# Tuning a minibinder against Mediator subunit 21

The target was Mediator of RNA polymerase II transcription subunit 21, from Mesangiospermae.

Target sequence: MSAAFVKAAKQFDALVAALPLSDGCEEAQLKRIAELQAESDVVGQELQKQLEAAEKELKQVQELFNQATDNCLNLKKPE

Starting binder: SNSLAEYYDKQLIKKSKKLVKILKKIVKMLKLLLKLAGDDDDEDEEAEIEELEEEVEEAEELVNLAAAGKVSPLATAKIVIKLAKKVIRKARN

Folding the sequences together gives this model.
């Protein structure tokens, strides 16, 4: 989990604790905070998914690169 | 004719292009996470992510040039591999 994501979660917790309890808009503020937290969670989940996809594709590109270079080196062209 | 080297070149370009597309998404998500954290005055972190975005855009141009036959697919793939490792390391950190 990235440091930026952990920091964002901690900042949201602190913001909630600072909210005034006697405000007549408390329900709207709490709903807005919950919506921001849900958006952050969705982005974090999608980031993890894309990281896994990137790692899989990188492994395939690296293997293909190694095979291509091994083919050039192992099938030495006559000079 | 269709040689083994031509097969590797085509596959390297195809896979590199797919990888660059994924890297673009990751960089965009890193920018969004930084904004959501409310720490948009962290100039060092923002600058690092913007540098990665520029590198990914340059890599995309390079892949397109390789697909057009204007640059080496092998050299392009080497650059994309290095960039991918850099982006993945940043996202996990």
């Amino acid at each position: 989990m990235s440091a930026a994501f952990v920091k964002a979660a901690k900042q949201f917790d602190a913001l909630v604790a600072a909210l005034p309890l006697s405000d007549g808009c408390e329900e709207a503020q709490l709903k807005r905070i919950a919506e921001l937290q849900a958006e952050s969670d969705v982005v974090g989940q999608e980031l993890q998914k894309q990281l896994e996809a990137a790692e899989k594709e990188l492994k395939q590109v690296q293997e293909l690169f190694n095979q291509a270079t091994d083919n050039c080196l192992n099938l030495k062209k006559p000079e | 004719s269709n040689s083994l080297a031509e097969y590797y070149d085509k596959q390297l370009i195809k896979k590199s292009k797919k990888l660059v597309k994924i890297l673009k998404k990751i960089v965009k998500m890193l920018k969004l996470l930084l904004k959501l954290a409310g720490d948009d005055d962290d100039e060092d972190e923002e600058a690092e992510i913007e540098e990665l975005e520029e590198e990914v855009e340059e890599a995309e141009e390079l892949v397109n040039l390789a697909a057009a036959g204007k640059v080496s697919p092998l050299a392009t793939a080497k650059i994309v591999i290095k960039l991918a490792k850099k982006v993945i390391r940043k996202a996990r950190n």

All structures and effects on binding described here were computed, not measured.

## 1. L33V

L33, in the binder's first helix, rested against target V43. Shortening it to valine was predicted to weaken binding, so the starting sequence remained the working design. The valine only grazed V43, and the binder shifted. Valine branches close to the backbone and suits helices less well than leucine, which may have contributed.

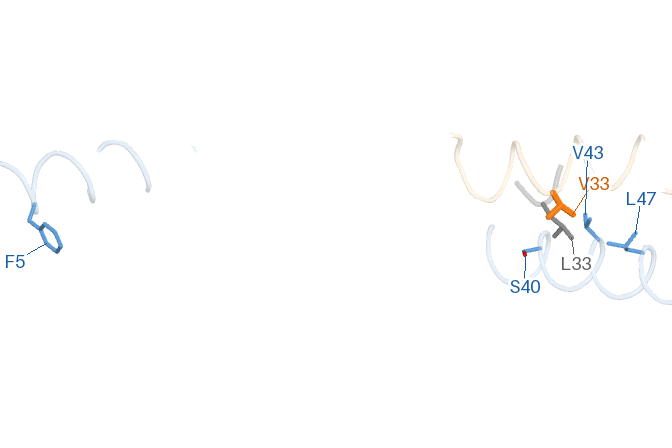
L33V beside target S40, V43 and L47, with the old side chain gray, the new one orange and target residues blue. These views use one predicted model apiece and draw its polar contacts as dashes; some don't hold up in repeat predictions, and the text doesn't count them.

## 2. L12K

Earlier in that helix, L12 lay against target L64 and F65. Lysine here was predicted to be highly damaging and was dropped. The binder could no longer be placed reliably, probably because a charge is costly to bury against two hydrophobic side chains.

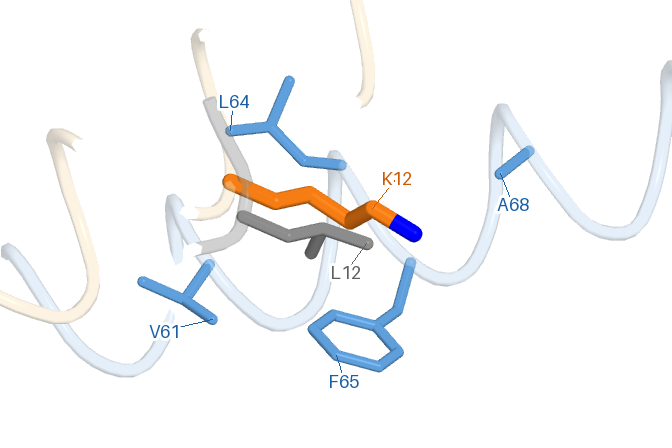
L12K among target V61, L64, F65 and A68.

## 3. M29L+R92Q

M29 in the first helix touched target E46, L47 and Q50, while R92 in the third formed a salt bridge with target E55. Together, the mutations were predicted to strengthen binding, and both entered the working design.

In a shifted pose, L29 kept methionine's partners and added target V43. Q92 hydrogen-bonded to E55 and touched target L51, and binder K25 reached Q50. Leucine may have offered a snugger, less flexible fit, though this design alone could not separate the two mutations.

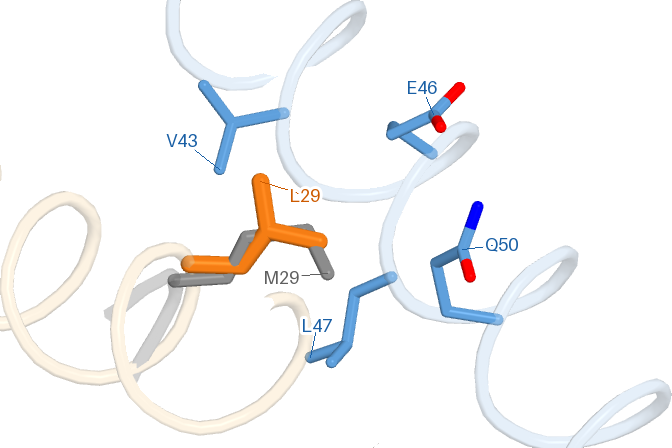
M29L with target V43, E46, L47 and Q50.

## 4. L32M

Binder L32, in the first helix, leaned on target V43. With methionine, predicted binding was much weaker, so leucine stayed. M32 found no consistent partner, suggesting that a flexible chain could not replace leucine's compact shape.

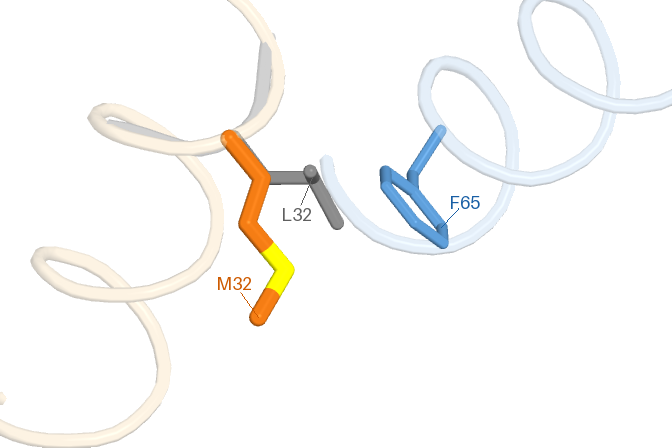
L32M in superimposed binders, shown with target F65.

## 5. A77M

A77, in the third helix, made only glancing contact with target F65. Enlarging it to methionine was predicted to be strongly deleterious, and alanine was retained. No dependable binding arrangement emerged. The small residue may have been leaving room for F65 to settle against neighboring binder side chains.

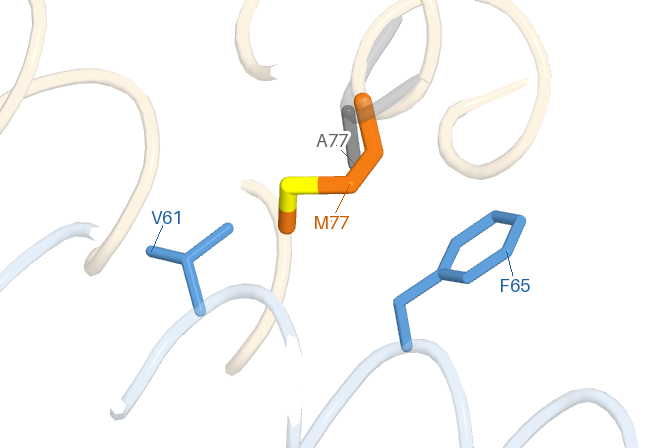
A77M near target V61 and F65.

## 6. L29R

Binder L29 sat among target V43, E46, L47 and Q50. Arginine was predicted to weaken binding sharply and was discarded. The binder's placement became uncertain. Although arginine could in principle pair with E46, crowding a long, charged group against V43 and L47 probably cost more than it offered.

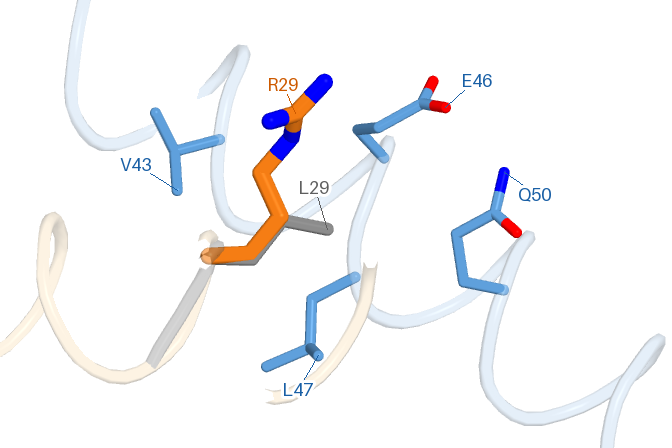
L29R overlaid on the working design, with target V43, E46, L47 and Q50.

## 7. Y8L

Y8, early in the first helix, touched target L64, Q67, A68 and N71, hydrogen-bonding to the last. Leucine was predicted to be beneficial and joined the working design.

L8 gave up L64 and the hydrogen bond but kept the other contacts. Elsewhere, binder L4, L19 and I22 gained target N71, V61 and E57, respectively. Removing the bulky ring may have let the helix settle closer along its length.

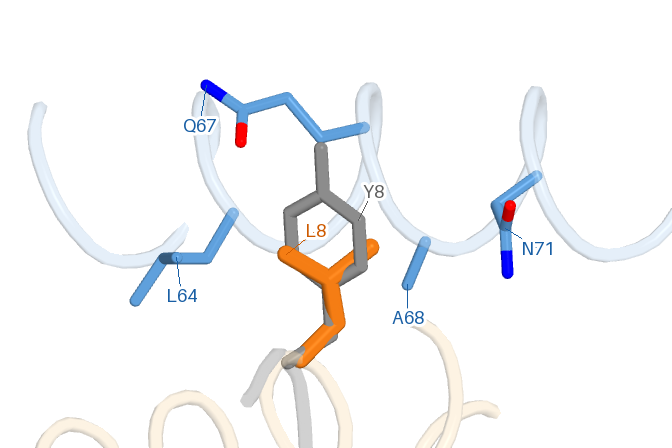
Y8L alongside target L64, Q67, A68 and N71.

## 8. L29I

This design swapped binder L29, which contacted target V43, E46, L47 and Q50, for its isomer. Predicted binding was far weaker, and leucine was kept. I29 ended up against target V61 and Q62, several helical turns away, while binder I22 and I26 lost target E57 and L47, respectively. Hydrophobicity alone seemed insufficient: unlike leucine and methionine, isoleucine branches next to the backbone, which may have spoiled the fit.

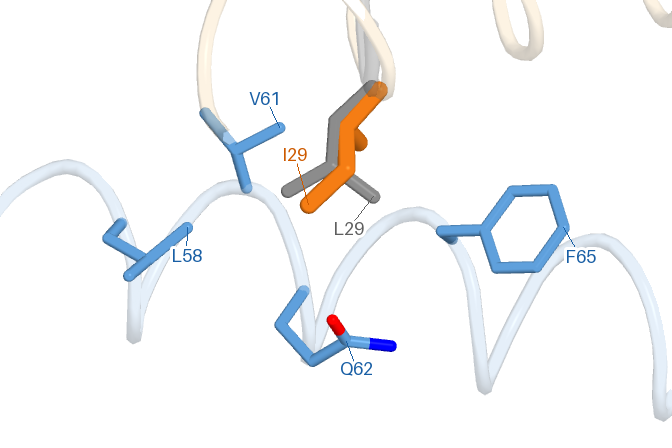
L29I in superimposed binders, with target L58, V61, Q62 and F65.

## 9. L4F+I26M

In the first helix, L4 touched target N71, and I26 met target L47, Q50 and L51. The pair was predicted to be neutral and was not adopted. F4 still touched N71, and M26 added target A54. Binder A91 traded L51 for L47, while binder L29 lost Q50, so gains and losses may have balanced.

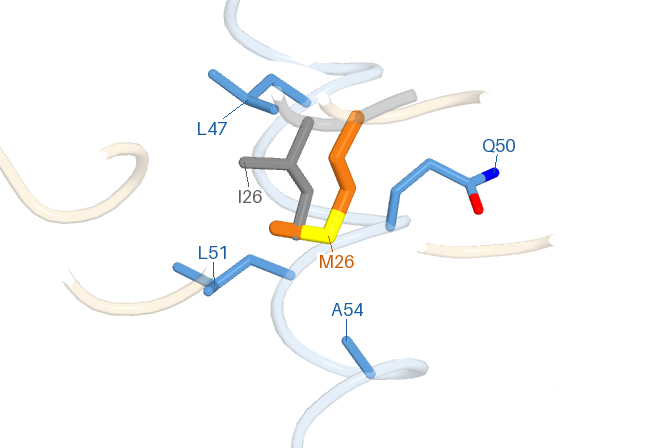
I26M facing target L47, Q50, L51 and A54.

## 10. A5I+L19W

Binder A5 brushed target N71 and L75, whereas L19, midway along the first helix, nestled among target A54, E57, L58 and V61. The combination was predicted to be severely damaging and was set aside. The complex had no reliable arrangement. Tryptophan may have been too large for this site, but A5I could also have contributed.

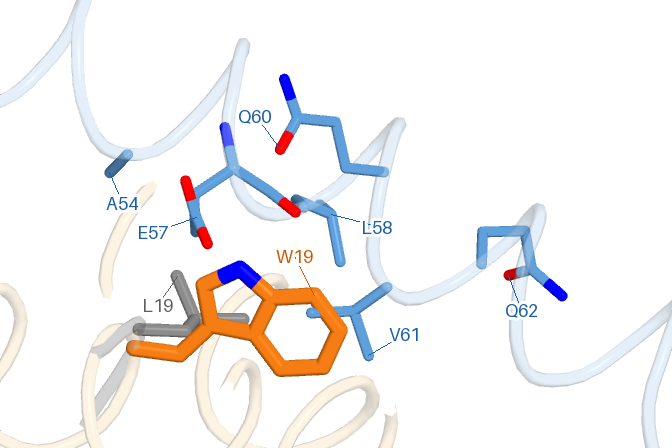
L19W overlaid on the working design, with target A54, E57, L58 and V61.

## 11. N2H+K15Q

At the start of the first helix, N2 skimmed target L75. Farther along, K15 formed a salt bridge with target E57, hydrogen-bonded to target Q60 and touched target L64. Predicted binding fell steeply, so neither mutation was kept.

The binder adopted a different pose, with H2 lacking a regular partner and Q15 touching target L47 and hydrogen-bonding to target Q48. Lysine's contacts may have helped align the helices, although neither mutation was tested alone.

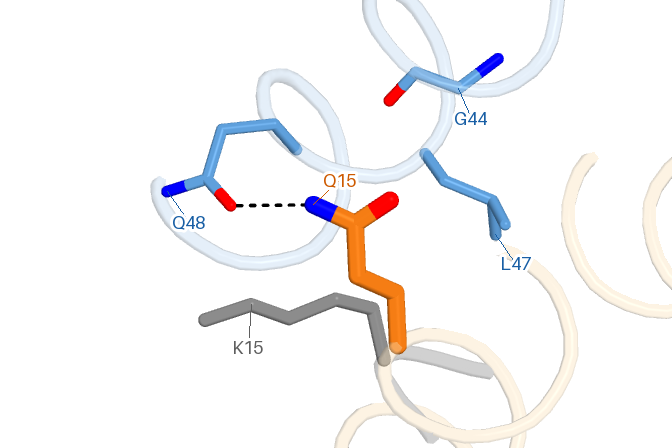
K15Q in superimposed binders, with target G44, L47 and Q48.

## 12. L12A+I26L

Binder L12 covered target L64 and F65, and binder I26 contacted target L47, Q50 and L51. Changing both was predicted to be highly deleterious, leaving the working design unchanged.

A12 scarcely reached L64, and L26 lost L47. Binder K15 lost its salt bridge and I22 its contact with target Q50, although binder L30 and I88 gained target L47 and L58, respectively. Uncovering L64 and F65 was a plausible cause, in line with L12K, but I26L might have shared responsibility.

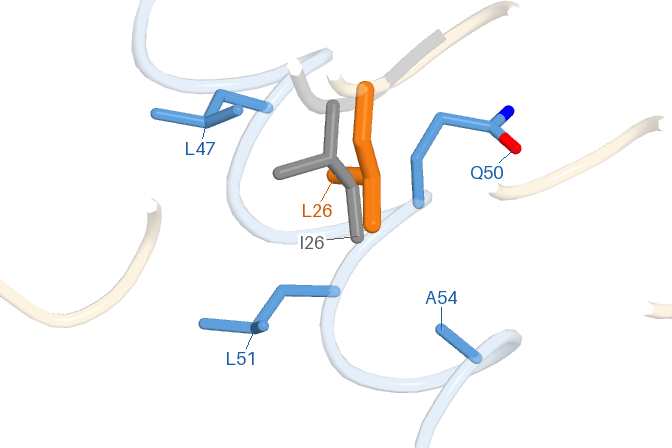
I26L next to target L47, Q50, L51 and A54.

## 13. Q92R

Binder Q92 hydrogen-bonded to target E55. Restoring the original arginine was predicted to be neutral, so glutamine stayed. R92 recovered the salt bridge, suggesting that either polar interaction would serve. This also pointed to M29L as the likelier source of the gain in design 3.

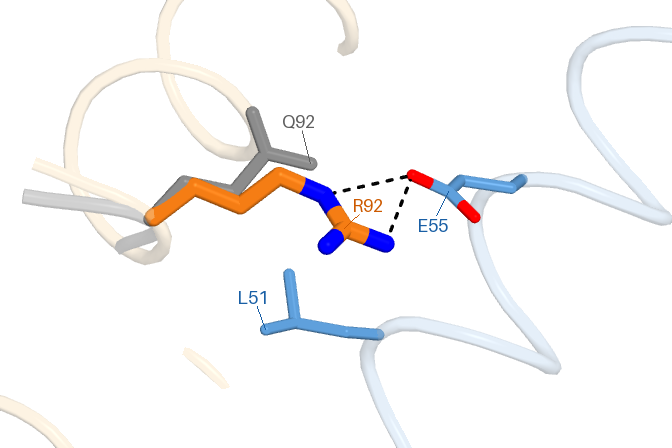
Q92R in superimposed binders, with target L51 and E55.

## 14. I22P

I22, within the first helix, touched target Q50, A53, A54 and E57. Proline was predicted to be tolerated, without a gain, and was not carried forward. P22 kept only the two alanines, binder K15 and K18 lost their salt bridges to E57, and binder L29 lost Q50. The contacts did not explain this tolerance, especially as proline usually disrupts helices.

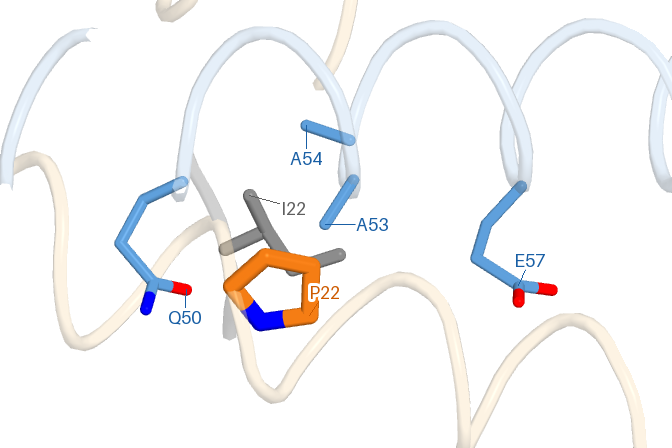
I22P opposite target Q50, A53, A54 and E57.

## 15. L33Q

Binder L33, lying against target V43, was changed to glutamine. This was predicted to be advantageous and became part of the working design. Q33 made only light contact with target V43, G44 and L47, which left the gain unexplained. Valine had also loosened the V43 contact, so glutamine's greater preference for helices may have distinguished the two.

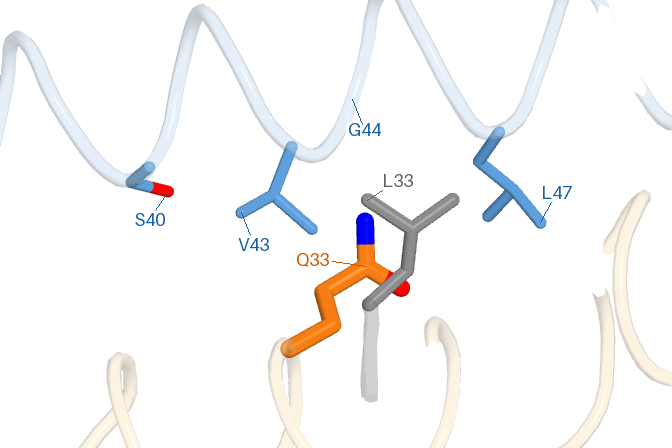
L33Q near target S40, V43, G44 and L47.

## 16. I88R

I88, in the third helix, rested on target L51, A54 and E55. With arginine, predicted binding was about the same, and isoleucine was retained. R88 formed a salt bridge with E55, perhaps offsetting the lost packing. Binder K15 also lost its salt bridge, and binder I26 and Q92 lost target L47 and L51, respectively.

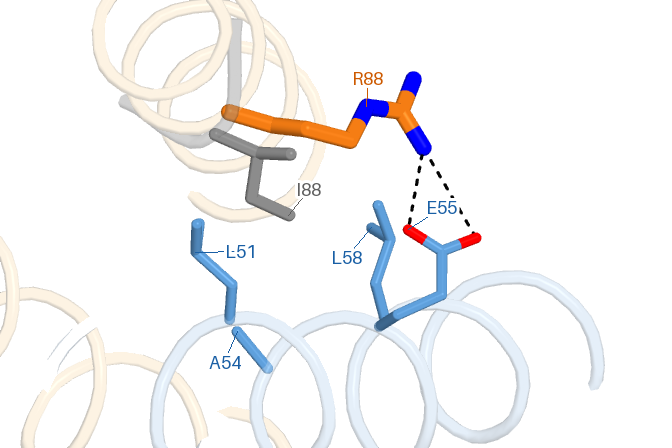
I88R with target L51, A54, E55 and L58.

## The final design

The best design overall was design 15, carrying Y8L+M29L+L33Q+R92Q. Its predicted binding was far stronger than that of the starting binder, and its interface was modelled with confidence.

Final sequence: SNSLAEYLDKQLIKKSKKLVKILKKIVKLLKLQLKLAGDDDDEDEEAEIEELEEEVEEAEELVNLAAAGKVSPLATAKIVIKLAKKVIRKAQN

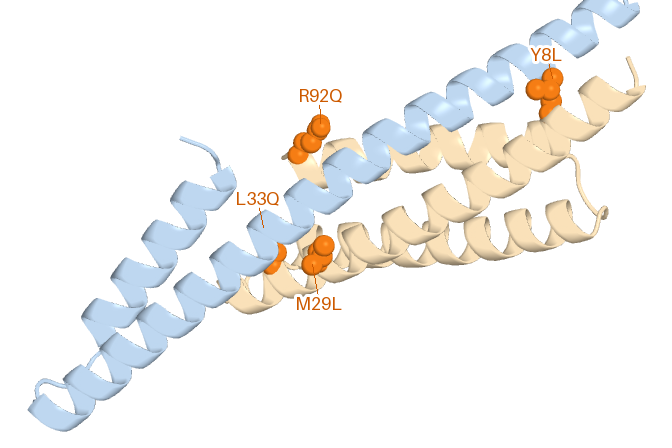
The final complex, with the target pale blue, the binder pale orange and side chains that differ from the start as orange spheres.

## What this target wants from a binder

The predictions favored a long hydrophobic stripe laid against the target's helix. The binder's first helix supplied L8, L12, L19, I22, I26, L29 and L32, covering the target from A68 back to V43. From the third helix, L74, I81, A84, I88 and A91 met the face bearing target F65, L58 and L51, although most of these binder positions went untested.

Side-chain shape appeared to matter as much as hydrophobicity. Leucine was the preferred residue among those tried at binder positions 8, 12, 29 and 32, and alanine was preferred to methionine at 77. The predictions argued against positive charge at 12 or 29, isoleucine at 29 and methionine at 32. Paired mutations suggested, less certainly, keeping L19 and K15.

Polar residues suited the binder's edges. Glutamine was favored at 33, where valine was disfavored. Opposite target E55, binder position 92 accepted glutamine or arginine, and 88 accepted isoleucine or arginine. Salt bridges came and went without necessarily changing predicted binding, so the predictions favored fitting the hydrophobic stripe over adding charge pairs.